A binder for this site on a cupin domain-containing protein has to meet an uneven mixture of chemistry. Leucines, prolines and glycines on the target's strands and loops offer nonpolar surface and backbone, while acidic and basic side chains lie close by and are costly to bury without a partner. All structures described here, and all differences in binding, come from calculation and not from experiment.

Target sequence: MIITTASAAAAVILGPHGERIRLRCLARRSMLAGACESFDHLRLSPGAHHVLPGQNETENVLYVLRGSLLVGGSPDEPDHLAVDGDLLLARRGTPLHLDAGPLGAELLCLALAAPRRASATRDALARRRAERRTRP

Starting binder, a helical minibinder of 84 residues: GEEEERRERKKFLERVGIRAGKAYARKKHEAAGISNPTREERAALYREYYQQQFRKGKNSDDDAKAVFAALTDEDLEEILRESQ

Modelled complex:
């Protein structure tokens, strides 16, 4: 068991209209033996834009702590609004484009890596996907 | 200049508000199964969203608050008209 205090250090990214994104690393894969690739706390000023690229077949879990978040996965899709208390689950490899709402957003981001175990896990996932292949 | 920067930031924040209002109205219409909401119903949803955000959030961006606090009911309805 490890009890630690999250780093106070934050990366700050500036946008052309004075937007700010404050990203705090809470945990990284090098700190953990599990599937967690990263665990971050994000604060976005109004209209700030952030991209989760979905690389390496990662799944992304977002939890909105405060404010609202406009979410797009495709440029031709309409925006989806997430508000405080909403949980967003993104399929592996799906890029997410996030824009903070008019009063900003605060969220937790958890990125999960693909399982490293070989054929047994692959077989289980393939079987479950076959069971869901009638999905529209 | 400084005045031009303030004007550009105000326009940016107004566009953010329009995008959010459209997304909020769409979310509520889909959840309620409403296909043809009235203009008044859409405006009420936008005001509900905005008031909830002000009540719940301790937002530090005074420029954004000032922009959205200055919107009238008619302005909000006009913004939401485009969600059709």

Each design is built on the current lead, initially the starting binder, and compared with it. All changes are in the binder.

Design 1 combines F12I and A20V in helix 1 with K56R in helix 2. F12 rests on target H17, E19 and G47, A20 on target P102, and K56 forms a salt bridge with target D84. The design is predicted to bind worse and is set aside. I12 only grazes target G47, V20 meets target L70 and L81, and R56 keeps the salt bridge, while binder K27 and Y49 lose contact with target L81. Losing the broad ring at position 12 may contribute.

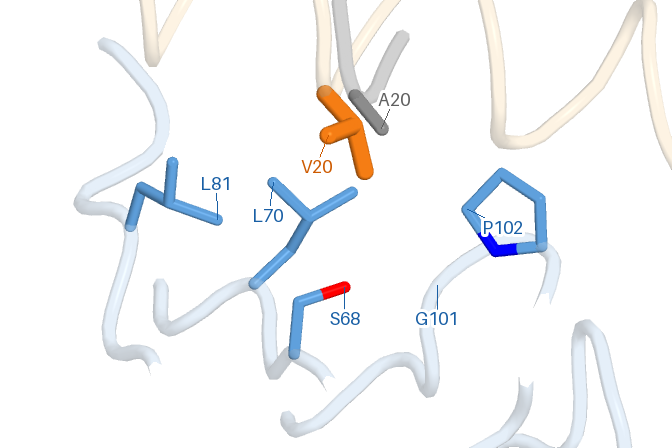
A20V near target S68, L70, L81, G101 and P102, with the old side chain gray, the new one orange and target residues blue. Throughout, dashed lines are the polar contacts of just the one model drawn; the description keeps to bonds found in a majority of the models.

Design 2 makes A23M and R26Q in helix 1. A23 lies just within reach of target L70, D79 and L81, and R26 touches target P78 and hydrogen-bonds to the D79 backbone. Predicted binding is greatly reduced, and no reliable complex emerges. Methionine may be too large for the space at position 23, although the loss of arginine cannot be judged separately.

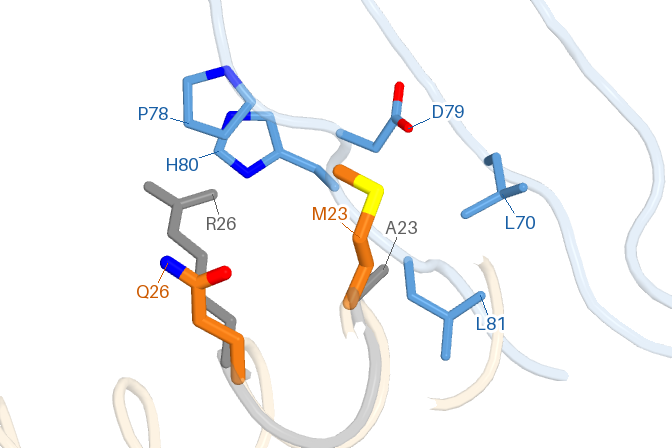
A23M and R26Q, overlaid on the earlier pose, with target L70, P78, D79 and L81.

Design 3 introduces F12Y, at the ring covering target H17, E19 and G47, and G17A, at a helix 1 glycine that skims target P102. Predicted binding is essentially unchanged, so the starting binder remains the current lead. Y12 retains the ring's contacts and hydrogen-bonds to the target G47 backbone, and A17 settles against target P102. The new hydrogen bond may only repay the cost of removing water from the hydroxyl.

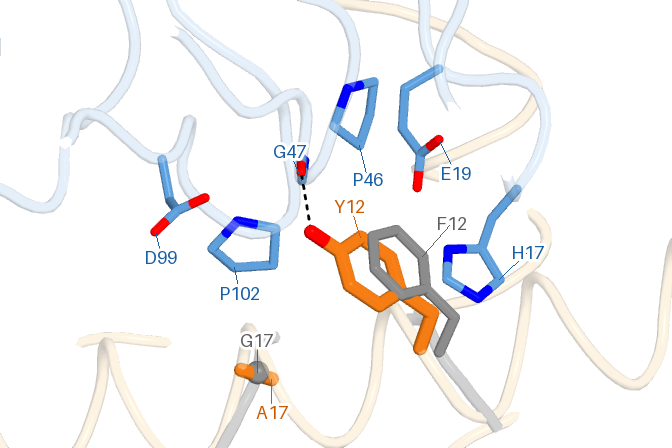
F12Y and G17A with target H17, E19, G47 and P102.

Design 4 pairs R26H with K56R, replacing the residues that engage target P78 and D79 and target D84, respectively. By the model, it is about as likely to bind as the current lead, and it is not adopted. R56 preserves the salt bridge, whereas H26 makes no persistent contact. The contacts of R26 therefore seem dispensable, which points toward A23M as the difficulty in design 2.

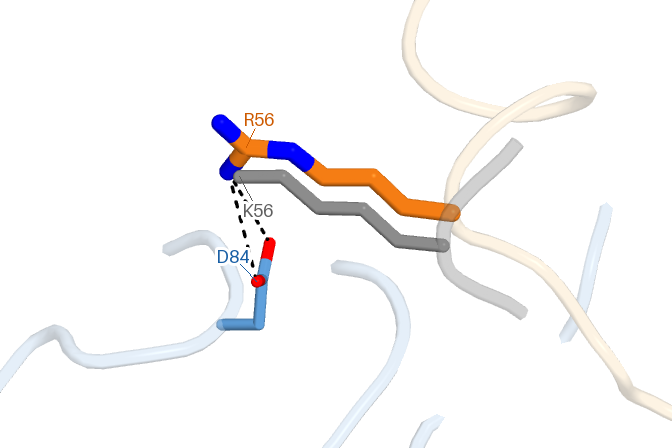
K56R beside target D84.

Design 5 carries Q53D in helix 2 and F68Y in helix 3. Q53 lies against target L103, and F68 against target P102. The calculation strongly disfavors the pair and cannot place the binder with confidence. Both changes bring more polar groups to a nonpolar loop, where a carboxylate or hydroxyl could lose water without finding a partner.

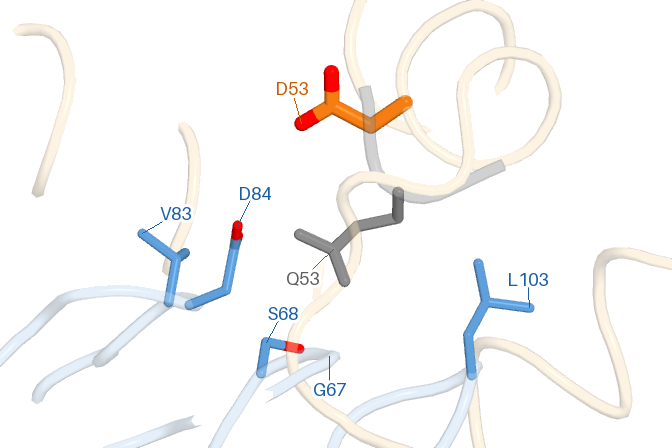
Q53D, overlaid on the earlier pose, near target S68, D84 and L103.

Design 6 contains E8G, A23K and A64M. E8 brushes target H17, A23 sits near target L70, D79 and L81, and A64, in helix 3, contacts target P46. These changes are expected to reduce affinity sharply, and the binding geometry is uncertain. A long side chain at position 23 again accompanies a loss, but crowding at 64 or a glycine that loosens helix 1 could also be responsible.

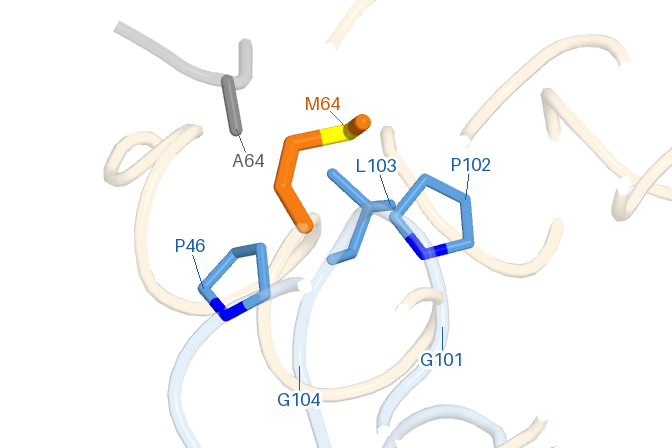
A64M, overlaid on the earlier pose, near target P46, P102 and L103.

Design 7 makes R19I and K65M. In helix 1, R19 lies across target L70 and forms salt bridges with target D79 and D99, while K65 in helix 3 has only a glancing contact with target L103. The model finds this design much less likely to bind and gives no dependable pose. Isoleucine cannot pair with the aspartates, so it plausibly leaves their charge uncompensated.

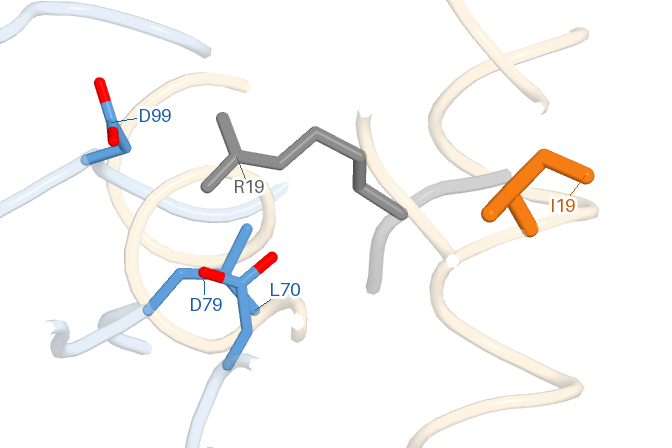
R19I, overlaid on the earlier pose, with target L70, D79 and D99.

Design 8 changes the same aspartate-bound arginine through R19V, together with R9Q and K58S, whose original residues are marginally in touch with target H17 and R66, respectively. It is predicted to bind far worse, with no well-defined complex. Removal of R19 is shared with design 7, which strengthens the inference that its charge and reach matter.

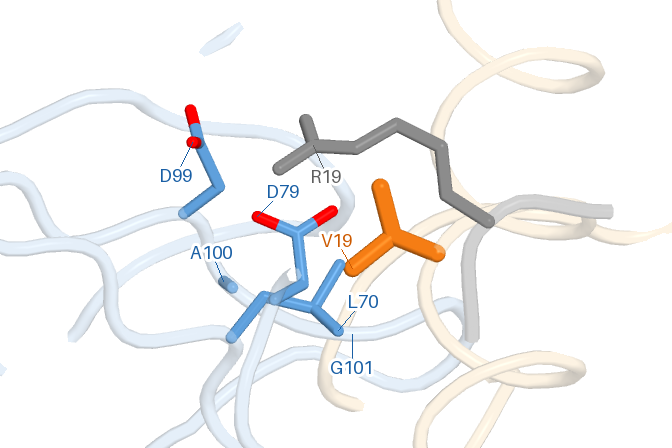
R19V, overlaid on the earlier pose, near target L70, D79 and D99.

Design 9 combines A20F, Y24W and F54K. A20 contacts target P102, Y24 in helix 1 contacts target L81, and F54 in helix 2 grazes target L103. Predicted binding is improved, and this design becomes the current lead. F20 spreads over target S68, L69, L70, L81, A100, G101 and P102, W24 stays on L81, and K54 has no stable contact. Binder R19 trades its salt bridge to target D79 for a hydrogen bond to the P78 backbone. The likeliest source of the gain is F20, which appears to fill space that alanine leaves empty.

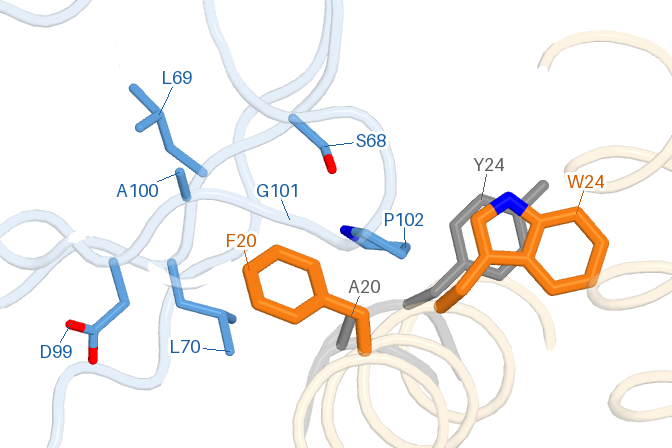
A20F and Y24W with target S68, L69, L70, A100, G101 and P102.

Design 10 applies F20A and W24Y, restoring the starting residues at the broad patch around target L70 and P102 and at target L81. Predicted binding falls steeply, and no trustworthy pose is found. This suggests that the gain in design 9 comes from one or both of its new aromatic residues. Since only K54 distinguishes this sequence from the start, that lysine may even be a liability on its own.

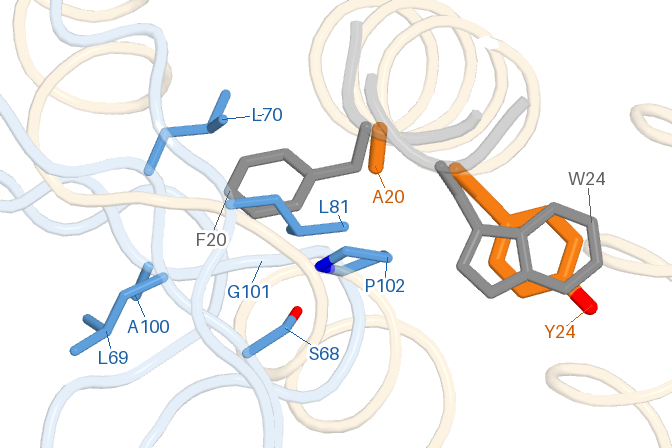
F20A and W24Y, overlaid on the earlier pose, with target S68, L70, L81 and P102.

Design 11 makes R9L and L13V in helix 1, where R9 lightly touches target H17 and L13 is next to target P46. The design is strongly disfavored by the calculation, which leaves its placement unresolved. These modest contacts do not explain so large an effect, although valine's low helix propensity could contribute.

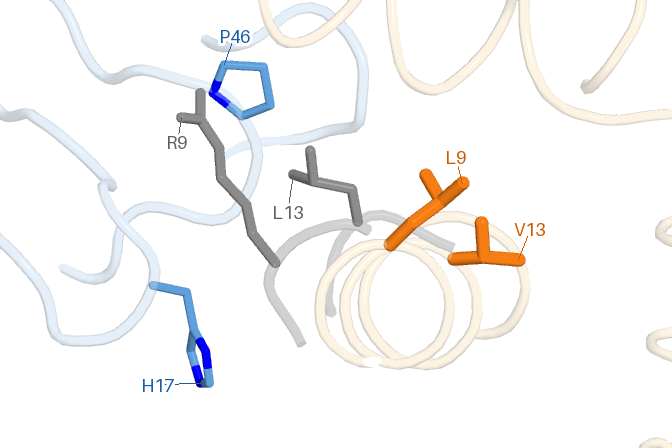
R9L and L13V, overlaid on the earlier pose, with target H17 and P46.

Design 12 introduces F20W, D63G and A64Q. F20 covers the patch around target L70, D63 in helix 3 pairs with target R20 and touches P46, and A64 now rests on target L103. A large drop in affinity is expected, and no convincing complex forms in the model. Tryptophan may overfill the patch, but the lost salt bridge and the larger residue at 64 are equally plausible causes.

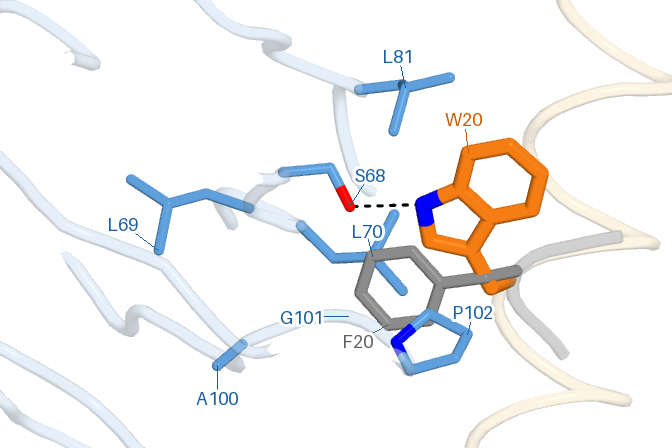
F20W among target S68, L70, L81, A100 and P102.

Design 13 tries F20L on the patch around target L70 and P102, with W24Y at the contact with target L81. It is much less likely to bind, by the model, and its pose is indeterminate. Leucine is nonpolar but may not reproduce the flat, wide surface of phenylalanine. As in design 10, W24 is removed too, so the two positions cannot be separated.

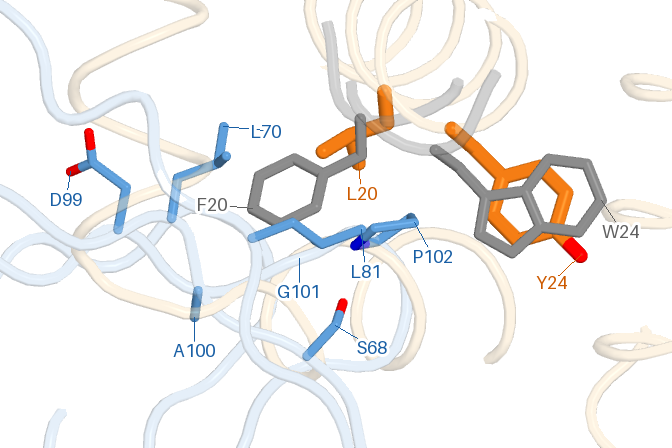
F20L and W24Y, overlaid on the earlier pose, with target S68, L70, L81 and P102.

Design 14 pairs G57A in helix 2 with V67F in helix 3. G57 skims target L103, and V67 lies on target P46 and P102. The calculation favors this design, which becomes the current lead. A57 remains at the fringe of the interface and F67 has no consistent target contact, but binder F68 gains contact with target P102 and L103. The benefit may be indirect, through a steadier helix 2 or a repositioned helix 3.

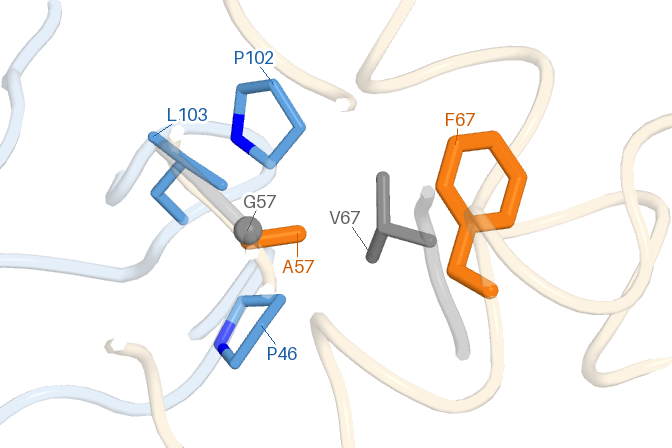
V67F and G57A near target P46, P102 and L103.

Design 15 makes L13R and G17L in helix 1. In the current lead, L13 scarcely reaches target P46 and G17 has no lasting contact. The changes are expected to enhance affinity greatly, and both are carried forward. L17 lies against target P102, while R13 makes no regular contact. Elsewhere in the binder, F67 reaches target P46, and D61 and D63 gain salt bridges to target R66 and R22, respectively. Leucine probably fills a gap beside the proline and stiffens the helix, although neither change is tested alone.

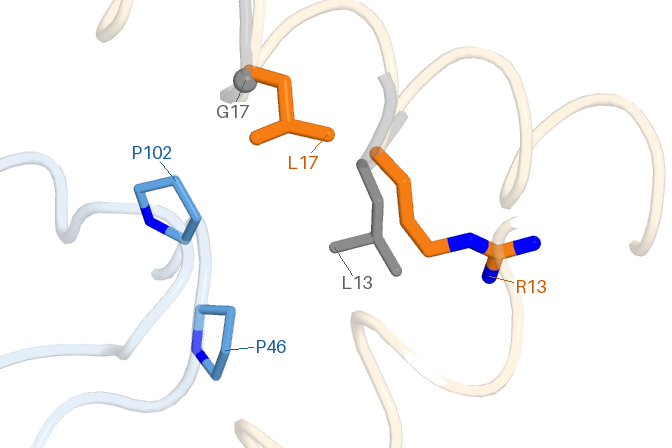
G17L and L13R near target P46 and P102.

Design 16 combines F12S, W24F and F67L. F12 covers target H17, E19 and G47, W24 contacts target L81, and F67 spans target P46 and P102. Predicted binding is reduced, and the current lead stands. S12 retains only target H17, while F24 and L67 merely brush target L81 and P102, respectively. Salt bridges to target D79, R66 and R22 also disappear, despite new hydrogen bonds to the target backbone. The smaller side chains seem to loosen the interface as a whole.

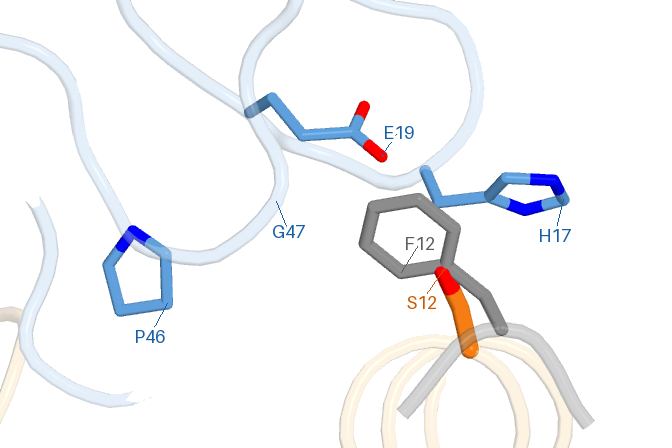
F12S with target H17, E19, P46 and G47.

Design 17 carries E8A, F12L and R19A. E8 is at the edge of target H17, F12 lies on target H17, E19 and G47, and R19 bridges target D79 and D99. It is predicted to bind far worse, and no secure pose is obtained. Losing either the ring at 12 or the charge at 19 could account for this, in keeping with the earlier designs.

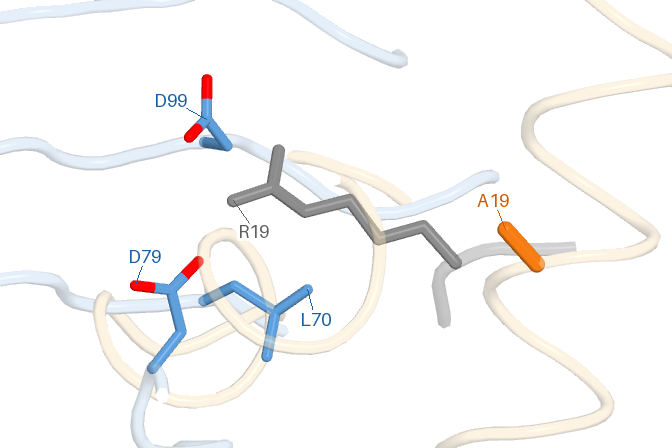
R19A, overlaid on the earlier pose, with target L70, D79 and D99.

The best binder overall is design 15, which carries L13R, G17L, A20F, Y24W, F54K, G57A and V67F. It is predicted to bind far better than the starting binder, and its interface is modelled with confidence.

Final sequence: GEEEERRERKKFRERVLIRFGKAWARKKHEAAGISNPTREERAALYREYYQQQKRKAKNSDDDAKAFFAALTDEDLEEILRESQ

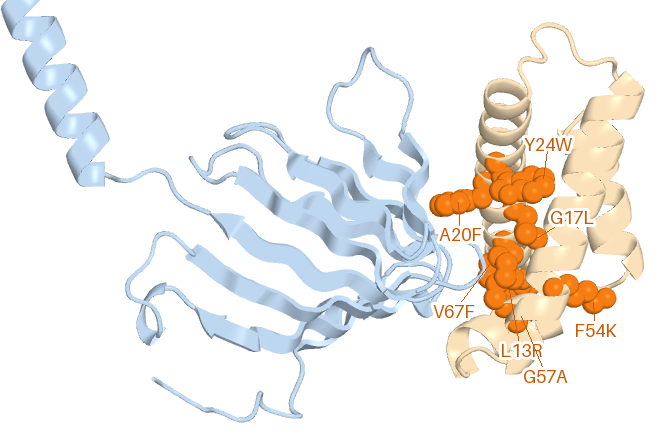
The final complex, with the target pale blue, the binder pale orange and side chains that differ from the start as orange spheres.

For this target, the predictions favor close nonpolar packing around the loop bearing P102 and L103, flanked by matched charges. In binder helix 1, they favor phenylalanine at 20 over the patch around target L70, tryptophan at 24 on target L81, V16 and L17 against target P102, and an aromatic ring at 12 over target H17, E19 and G47. Binder Y49, Q53, K56, A64, F67 and F68 complete the cover of the loop. The preferred charges are arginine at binder position 19, facing target D79 and D99, and aspartates at 61 and 63, facing target R43 and R66 and target R20 and R22, respectively.

The calculations argue against nonpolar replacements for binder R19, nonaromatic residues at 12, long side chains at 23 or 64, departures from phenylalanine at 20, and added polarity at 53 and 68. Because every design alters several residues at once, these preferences are inferences, best supported where different designs repeat the same pattern.